Client: My target is a ferric uptake regulator of the Fur family: MATQPLGPAEVTALRLRERGERVTPARLAVVEVLAGTAEHLSAEQIGERAEQLRPGIHRATVYRALDALGEFGLVTHVHLGRAGTTYHLAGELAPRHLHLRCSECGTVLDAPGDTLEQTRRKLQRDLGFRLAPEQVALVGVCADCAD

My starting minibinder is: GLELSKEDKEREYELIAIAVRTAKAAGLKDDSPEFNAFLISAVILFFRSLGFSEEEIDEYAKAEVENYEAEAAAQ

Co-folded model of the target and the binder:
């Protein structure tokens, strides 16, 4: 019988090994932190939780893990304007989300990945273009700022 | 590492991010001694601005150098 699918940390380890990259405790801790929450976390928030998993981890090491995972396409970041940068899982690790960013306050909203399904189908049908809605950030104005 | 408020930890992470991007744009190789020295230097200036003593900053710098060397040796 097929068993449970691999978890995000296990997939990360496999992808790193396939690339010839090191599977470091910091990289796995960062992925575990991000996989354990739906929140958009800053690097400081990730570091705080990563330290709980691996006491004594250096803050620069946490950031360098985020940066490396970003280069590998397993993590991405969203600039929230004045609120700063947050990070989340990307690629095959990502939940299927559409990201909406308010240009006024920097708030990020997550919409269902199928929010653009009609648009995806139209682009495929009319142009042969394969839209990847989970890789798109749409910019607009949130309800609070639209007053 | 040095004890910082939550707000100052956030500032430290923002500085590290900027320093990494700057070093890469300047052509410094990732994990090179020059790259690592650049990062450590940027954070030292930040800690000094927060009023940490030179002894505290020296301990930070030593720990960071040791950490980078340990990571390199593990490869």
């Amino acid at each position: 019988m097929a068993t449970q699918p691999l978890g995000p940390a296990e997939v990360t380890a496999l992808r790193l090994r396939e690339r010839g990259e090191r599977v470091t405790p910091a990289r796995l801790a960062v992925v575990e932190v991000l996989a354990g929450t739906a929140e958009h976390l800053s690097a400081e928030q990730i570091g705080e939780r990563a330290e709980q998993l691996r006491p004594g981890i250096h803050r620069a090491t946490v950031y360098r893990a985020l940066d490396a995972l970003g280069e590998f396409g397993l993590v991405t970041h969203v600039h929230l304007g004045r609120a700063g940068t947050t990070y989340h899982l990307a690629g095959e690790l990502a939940p299927r989300h559409l990201h909406l960013r308010c240009s006024e306050c920097g708030t990020v909203l997550d919409a269902p990945g199928d929010t653009l399904e009609q648009t995806r189908r139209k682009l495929q049908r009319d142009l042969g273009f394969r839209l990847a809605p989970e890789q798109v950030a749409l910019v607009g104005v949130c309800a609070d700022c639209a007053d | 590492g040095l004890e910082l408020s939550k707000e100052d930890k956030e500032r430290e992470y923002e500085l590290i991010a900027i320093a990494v991007r700057t070093a890469k744009a300047a052509g410094l190789k990732d994990d090179s001694p020059e790259f690592n020295a650049f990062l450590i230097s940027a954070v030292i200036l930040f800690f000094r601005s927060l009023g940490f003593s030179e002894e505290e900053i020296d301990e930070y710098a030593k720990a960071e150098v040791e950490n980078y060397e340990a990571e390199a040796a593990a490869q």

Consultant: All the structures and binding effects we discuss are computed, not measured.

Client: Is Y68L bad news for binding?

Consultant: No, predicted binding rises. Tyr68, in the binder's third helix, only grazes target Ala60 and Arg64, and leucine makes no steady contact. Elsewhere, binder Ile16 gains contact with target Arg59 and binder Ala74 with target Thr24, while binder Gln75 leaves target Arg22. The smaller side chain may let the binder settle better. This becomes the working design.

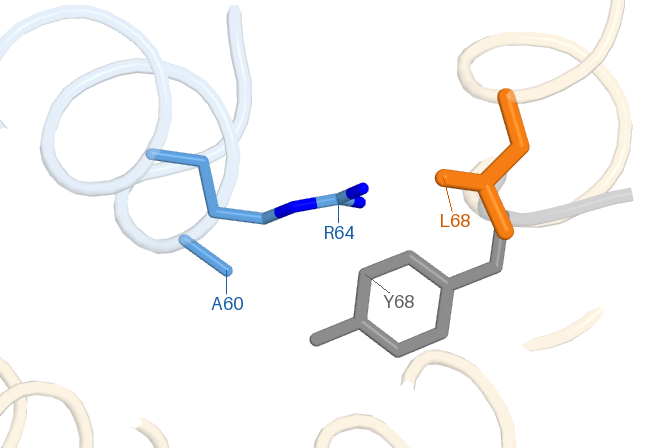
Y68L near target Ala60 and Arg64, with the old side chain gray, the new one orange and target residues blue. Throughout, dashed lines are the polar contacts of just the one model drawn; the description keeps to bonds found in a majority of the models.

Client: Should E64S/E71P be avoided?

Consultant: Yes, predicted binding drops sharply, and no reliable pose emerges. Both mutations lie in the third helix, where Glu64 hydrogen-bonds to target His58 and Glu71 to target Arg22, Thr24 and Ala26. Serine is shorter and proline disrupts helices, so either could be responsible.

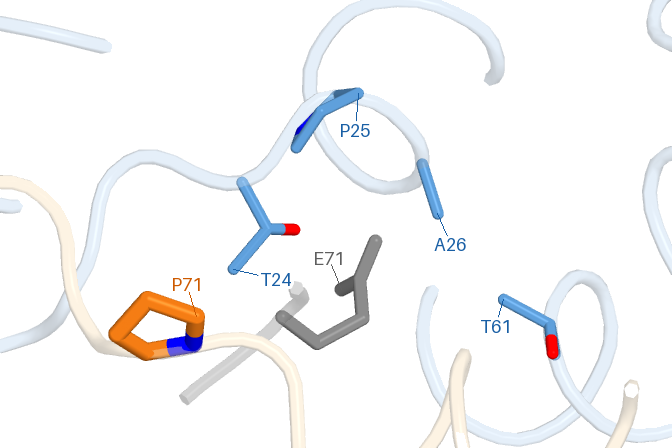
E71P laid onto the earlier pose, near target Thr24, Pro25, Ala26 and Thr61.

Client: Does K9Y/E10T/Y13F gain affinity?

Consultant: No, predicted affinity falls a long way. In the first helix, Tyr9 lies against target Glu44 and Arg59, Thr10 replaces a like-charge pairing with a hydrogen bond to Glu44, and Phe13 keeps tyrosine's contacts with target Ala43, Glu44, Arg59, Val62 and Tyr63. These contacts don't explain the loss.

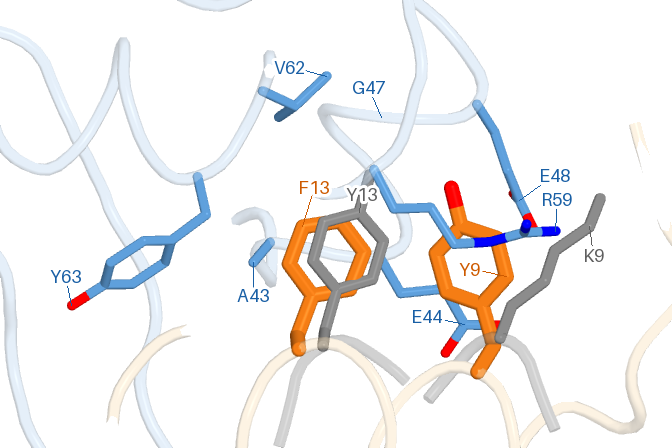
Y13F and K9Y near target Glu44, Arg59, Val62 and Tyr63.

Client: How does K9I/V20T/E64M rank against the working design?

Consultant: Above it, in the predictions. Lys9 sits near the similarly charged target Arg59; isoleucine removes that repulsion and rests against both Arg59 and Glu44. Thr20 touches target Tyr63, as valine does. Met64 gives up a hydrogen bond to target His58 but covers both His58 and Ala60, and binder Tyr60 gains a hydrogen bond to Arg59. Charge relief and nonpolar packing may both help. All three mutations carry forward.

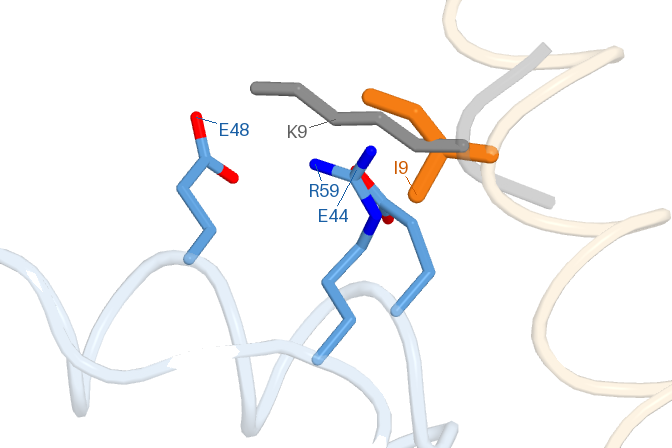
K9I near target Glu44, Glu48 and Arg59.

Client: Does A17G/E71W/A72K spell trouble for binding?

Consultant: Yes, modelled binding suffers badly. Gly17, in the first helix, nearly loses touch with target Tyr63. Trp71 finds new packing, including target Pro25 and Ile57, but forfeits glutamate's hydrogen bonds. Lys72 adds a backbone hydrogen bond to target Arg22, while binder Asp31 loses its salt bridge there. The added bulk may be a poor exchange for those polar links.

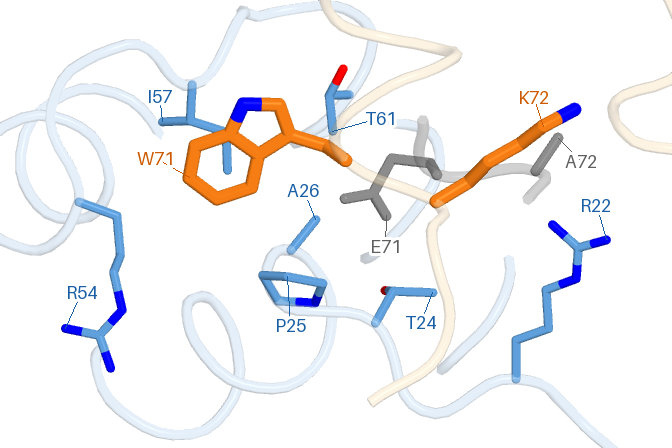
E71W and A72K near target Arg22, Thr24, Pro25 and Ile57.

Client: Should I steer clear of E10K/L68N/A74L?

Consultant: Yes, expected binding is much weaker. Lysine might seem a better partner than Glu10 for target Glu44, yet it hardly reaches it. Asn68 largely loses leucine's contact with target Thr61, and Leu74, in the tail, touches target Pro25 instead of Thr24. Binder Leu39 also leaves target Arg64. Looser packing is a plausible cause.

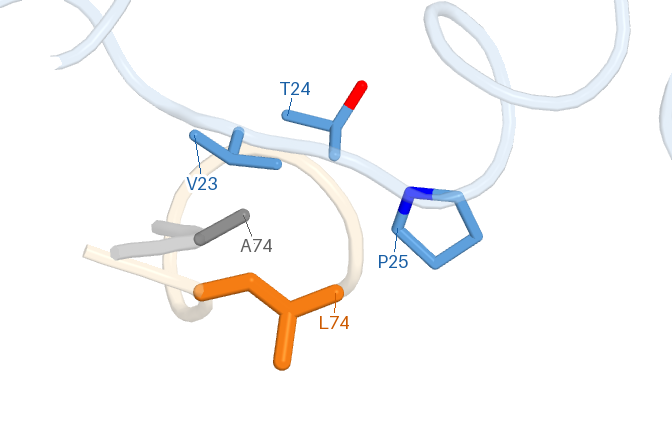
A74L near target Val23, Thr24 and Pro25.

Client: Is I16L/A37G an affinity-raising pair?

Consultant: No, computed affinity is about the same. Leu16, in the first helix, meets target Ala60 and Tyr63 just as isoleucine does. Position 37, in the second helix, has no steady target contact either way. Neither mutation is kept.

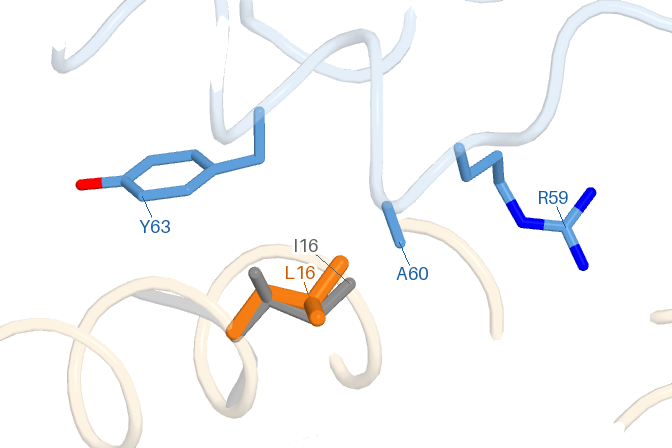
I16L near target Arg59, Ala60 and Tyr63.

Client: Where does T20V stand against the working design?

Consultant: Below it, by prediction. Both side chains touch target Tyr63, and the variant even gains a salt bridge from binder Lys6 to target Glu48, so the contacts don't account for the drop. Still, this lone reversal supports Thr20, whose hydroxyl may suit the polar surroundings.

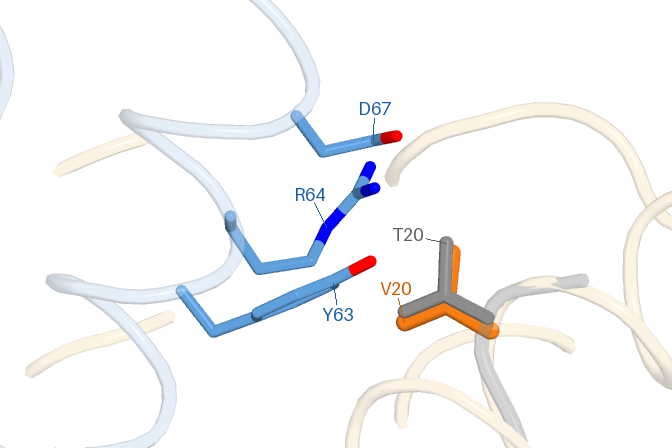
T20V near target Tyr63, Arg64 and Asp67.

Client: Is D30Q/Y60Q bad news?

Consultant: Yes, predicted binding suffers. In the loop after the first helix, Gln30 escapes aspartate's repulsion from target Asp67 and Glu71, but trades a salt bridge with target Arg64 for a hydrogen bond. In the third helix, Gln60 loses tyrosine's hydrogen bond to target Arg59 and most of its contact with His58. Either loss could matter.

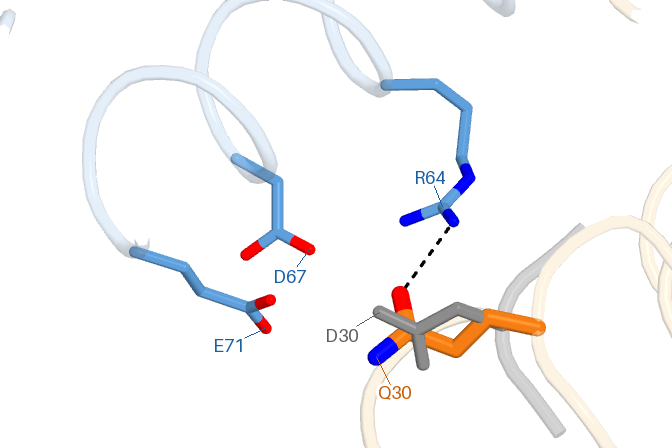
D30Q near target Arg64, Asp67 and Glu71.

Client: Is L4T/E12R/E71A one to avoid?

Consultant: Yes, predicted binding falls steeply, with no dependable pose. Leu4, near the binder's start, only brushes target Arg59. Glu12, in the first helix, forms a salt bridge with it, which arginine would turn into repulsion. Ala71 cannot make glutamate's side-chain hydrogen bonds. Those two are the likelier culprits.

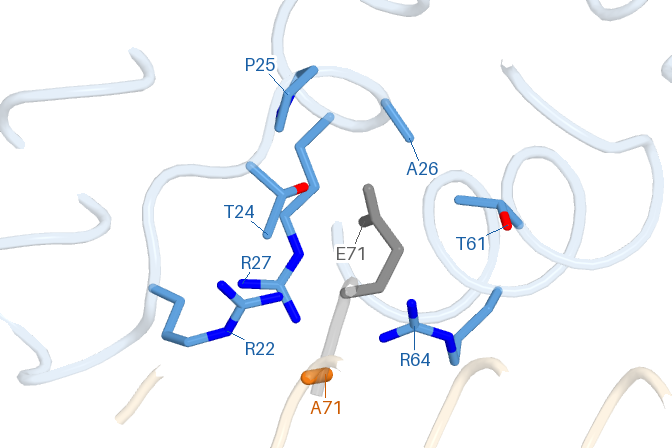
E71A near target Arg22, Thr24, Ala26 and Thr61.

Client: Does A17G alone improve affinity?

Consultant: No, modelled affinity is essentially unchanged, so Ala17 stays. Its methyl contact with target Tyr63 appears dispensable, which points to E71W, A72K or both in the earlier variant's large loss.

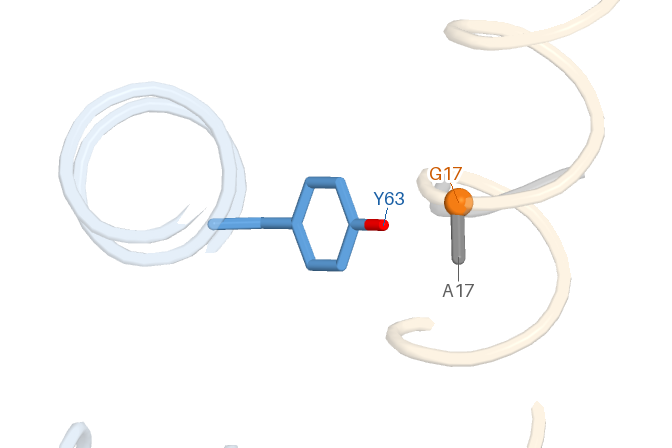
A17G beside target Tyr63.

Client: How should I rank I16L/N67Q against the working design?

Consultant: Above it, in predicted binding. Leu16 retains the contacts with target Ala60 and Tyr63. In the third helix, Asn67 only rests against target His58. The longer glutamine hydrogen-bonds to target Thr61 and the backbone of Gly56 and His58, and also touches Ile57. Since I16L was part of a neutral pair, Gln67 is the likelier contributor, though it is not isolated. Both join the working design.

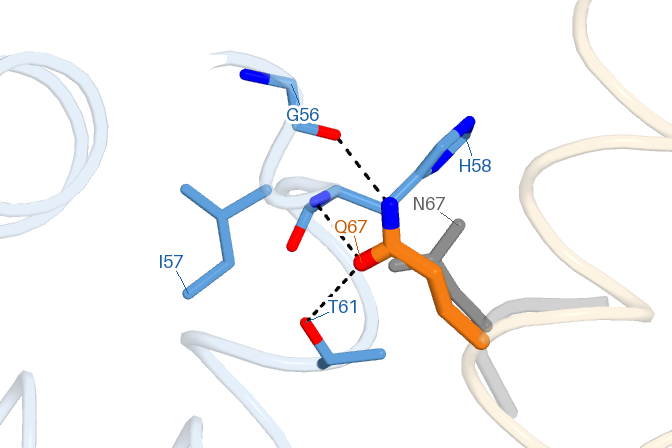
N67Q near target Gly56, Ile57, His58 and Thr61.

Client: Does D31L/Y60R hurt binding?

Consultant: Yes, heavily, the predictions say. Leucine removes loop residue Asp31's salt bridges with target Arg22 and Arg64. Arg60 puts positive charge beside target Arg59, replacing tyrosine's hydrogen bond and its packing against His58. Binder Glu71 also loses hydrogen bonds to target Thr24 and Ala26. Both mutations seem ill matched to this arginine-rich surface.

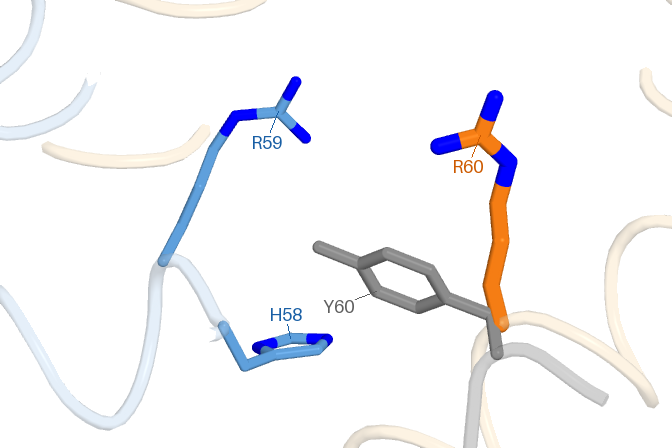
Y60R near target His58 and Arg59.

Client: Should E12M be avoided?

Consultant: Yes, expected binding drops sharply, and the pose becomes uncertain. Methionine could offer packing against target Arg59, but not glutamate's salt bridge. As the only mutation here, it strongly suggests that the negative charge matters.

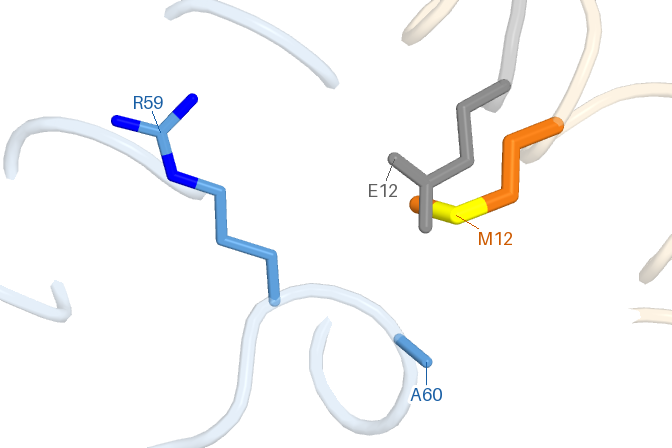
E12M near target Arg59 and Ala60.

Client: Is D31W/F47D/L68A a gain in affinity?

Consultant: No, predicted affinity is far lower, without a trustworthy pose. Tryptophan cannot make Asp31's salt bridges, and alanine trims the side chain that meets target Thr61. Phe47, in the second helix, only skims target Arg59, but a charge there might upset the binder's fold. The causes can't be separated.

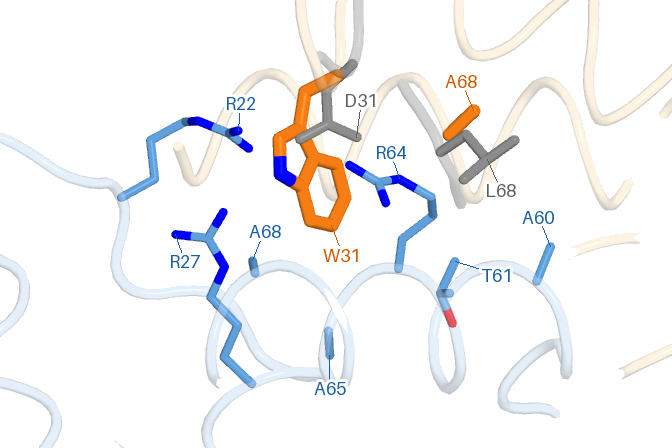
D31W and L68A laid onto the earlier pose, near target Arg22, Thr61 and Arg64.

Client: Where does K6R/F35Y/E71F rank against the working design?

Consultant: Far below it, as modelled. Arg6, in the first helix, adds a salt bridge to target Glu44, and Tyr35, in the second, adds a hydrogen bond to target Arg64. But Phe71 abandons glutamate's hydrogen bonds to lie against target Arg27, Arg64 and Ala65. Binder Asp30 and Asp31 also lose salt bridges to Arg64 and Arg22, respectively. Those losses probably outweigh the gains.

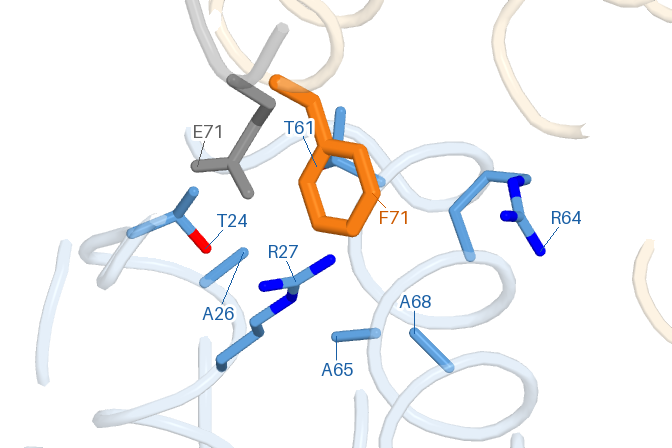
E71F near target Thr24, Ala26, Arg27, Arg64 and Ala65.

Client: Which design is best overall?

Consultant: The one carrying K9I/I16L/V20T/E64M/N67Q/Y68L. It has a confidently modelled interface and is predicted to bind far better than the start: GLELSKEDIEREYELLAIATRTAKAAGLKDDSPEFNAFLISAVILFFRSLGFSEEEIDEYAKAMVEQLEAEAAAQ

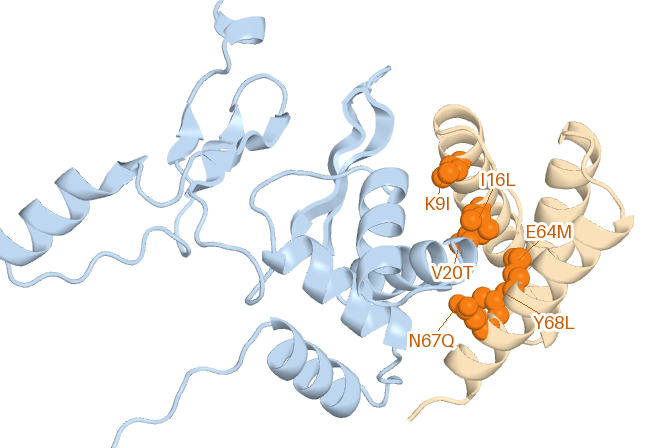
The final complex, with the target pale blue, the binder pale orange and side chains that differ from the start as orange spheres.

Client: What does this target want from a binder?

Consultant: The predictions favor acids facing its arginines: binder Glu12 at target Arg59, Asp30 at Arg64, and Asp31 at Arg22 and Arg64. They also favor binder Glu71, hydrogen-bonded around target Thr24. Every variant replacing it fares far worse, though always alongside other mutations.

For packing, the best design sets Ile9, Tyr13 and Leu16 along target Glu44, Arg59, Ala60 and Tyr63, with threonine preferred to valine at binder position 20. Around target His58 and Thr61, it uses aromatic Tyr60, nonpolar Met64 and Leu68, and the long, polar Gln67.

The predictions argue against positive charge beside target Arg59, and against trading the binder's anchoring acids for hydrophobic side chains, even when new contacts appear.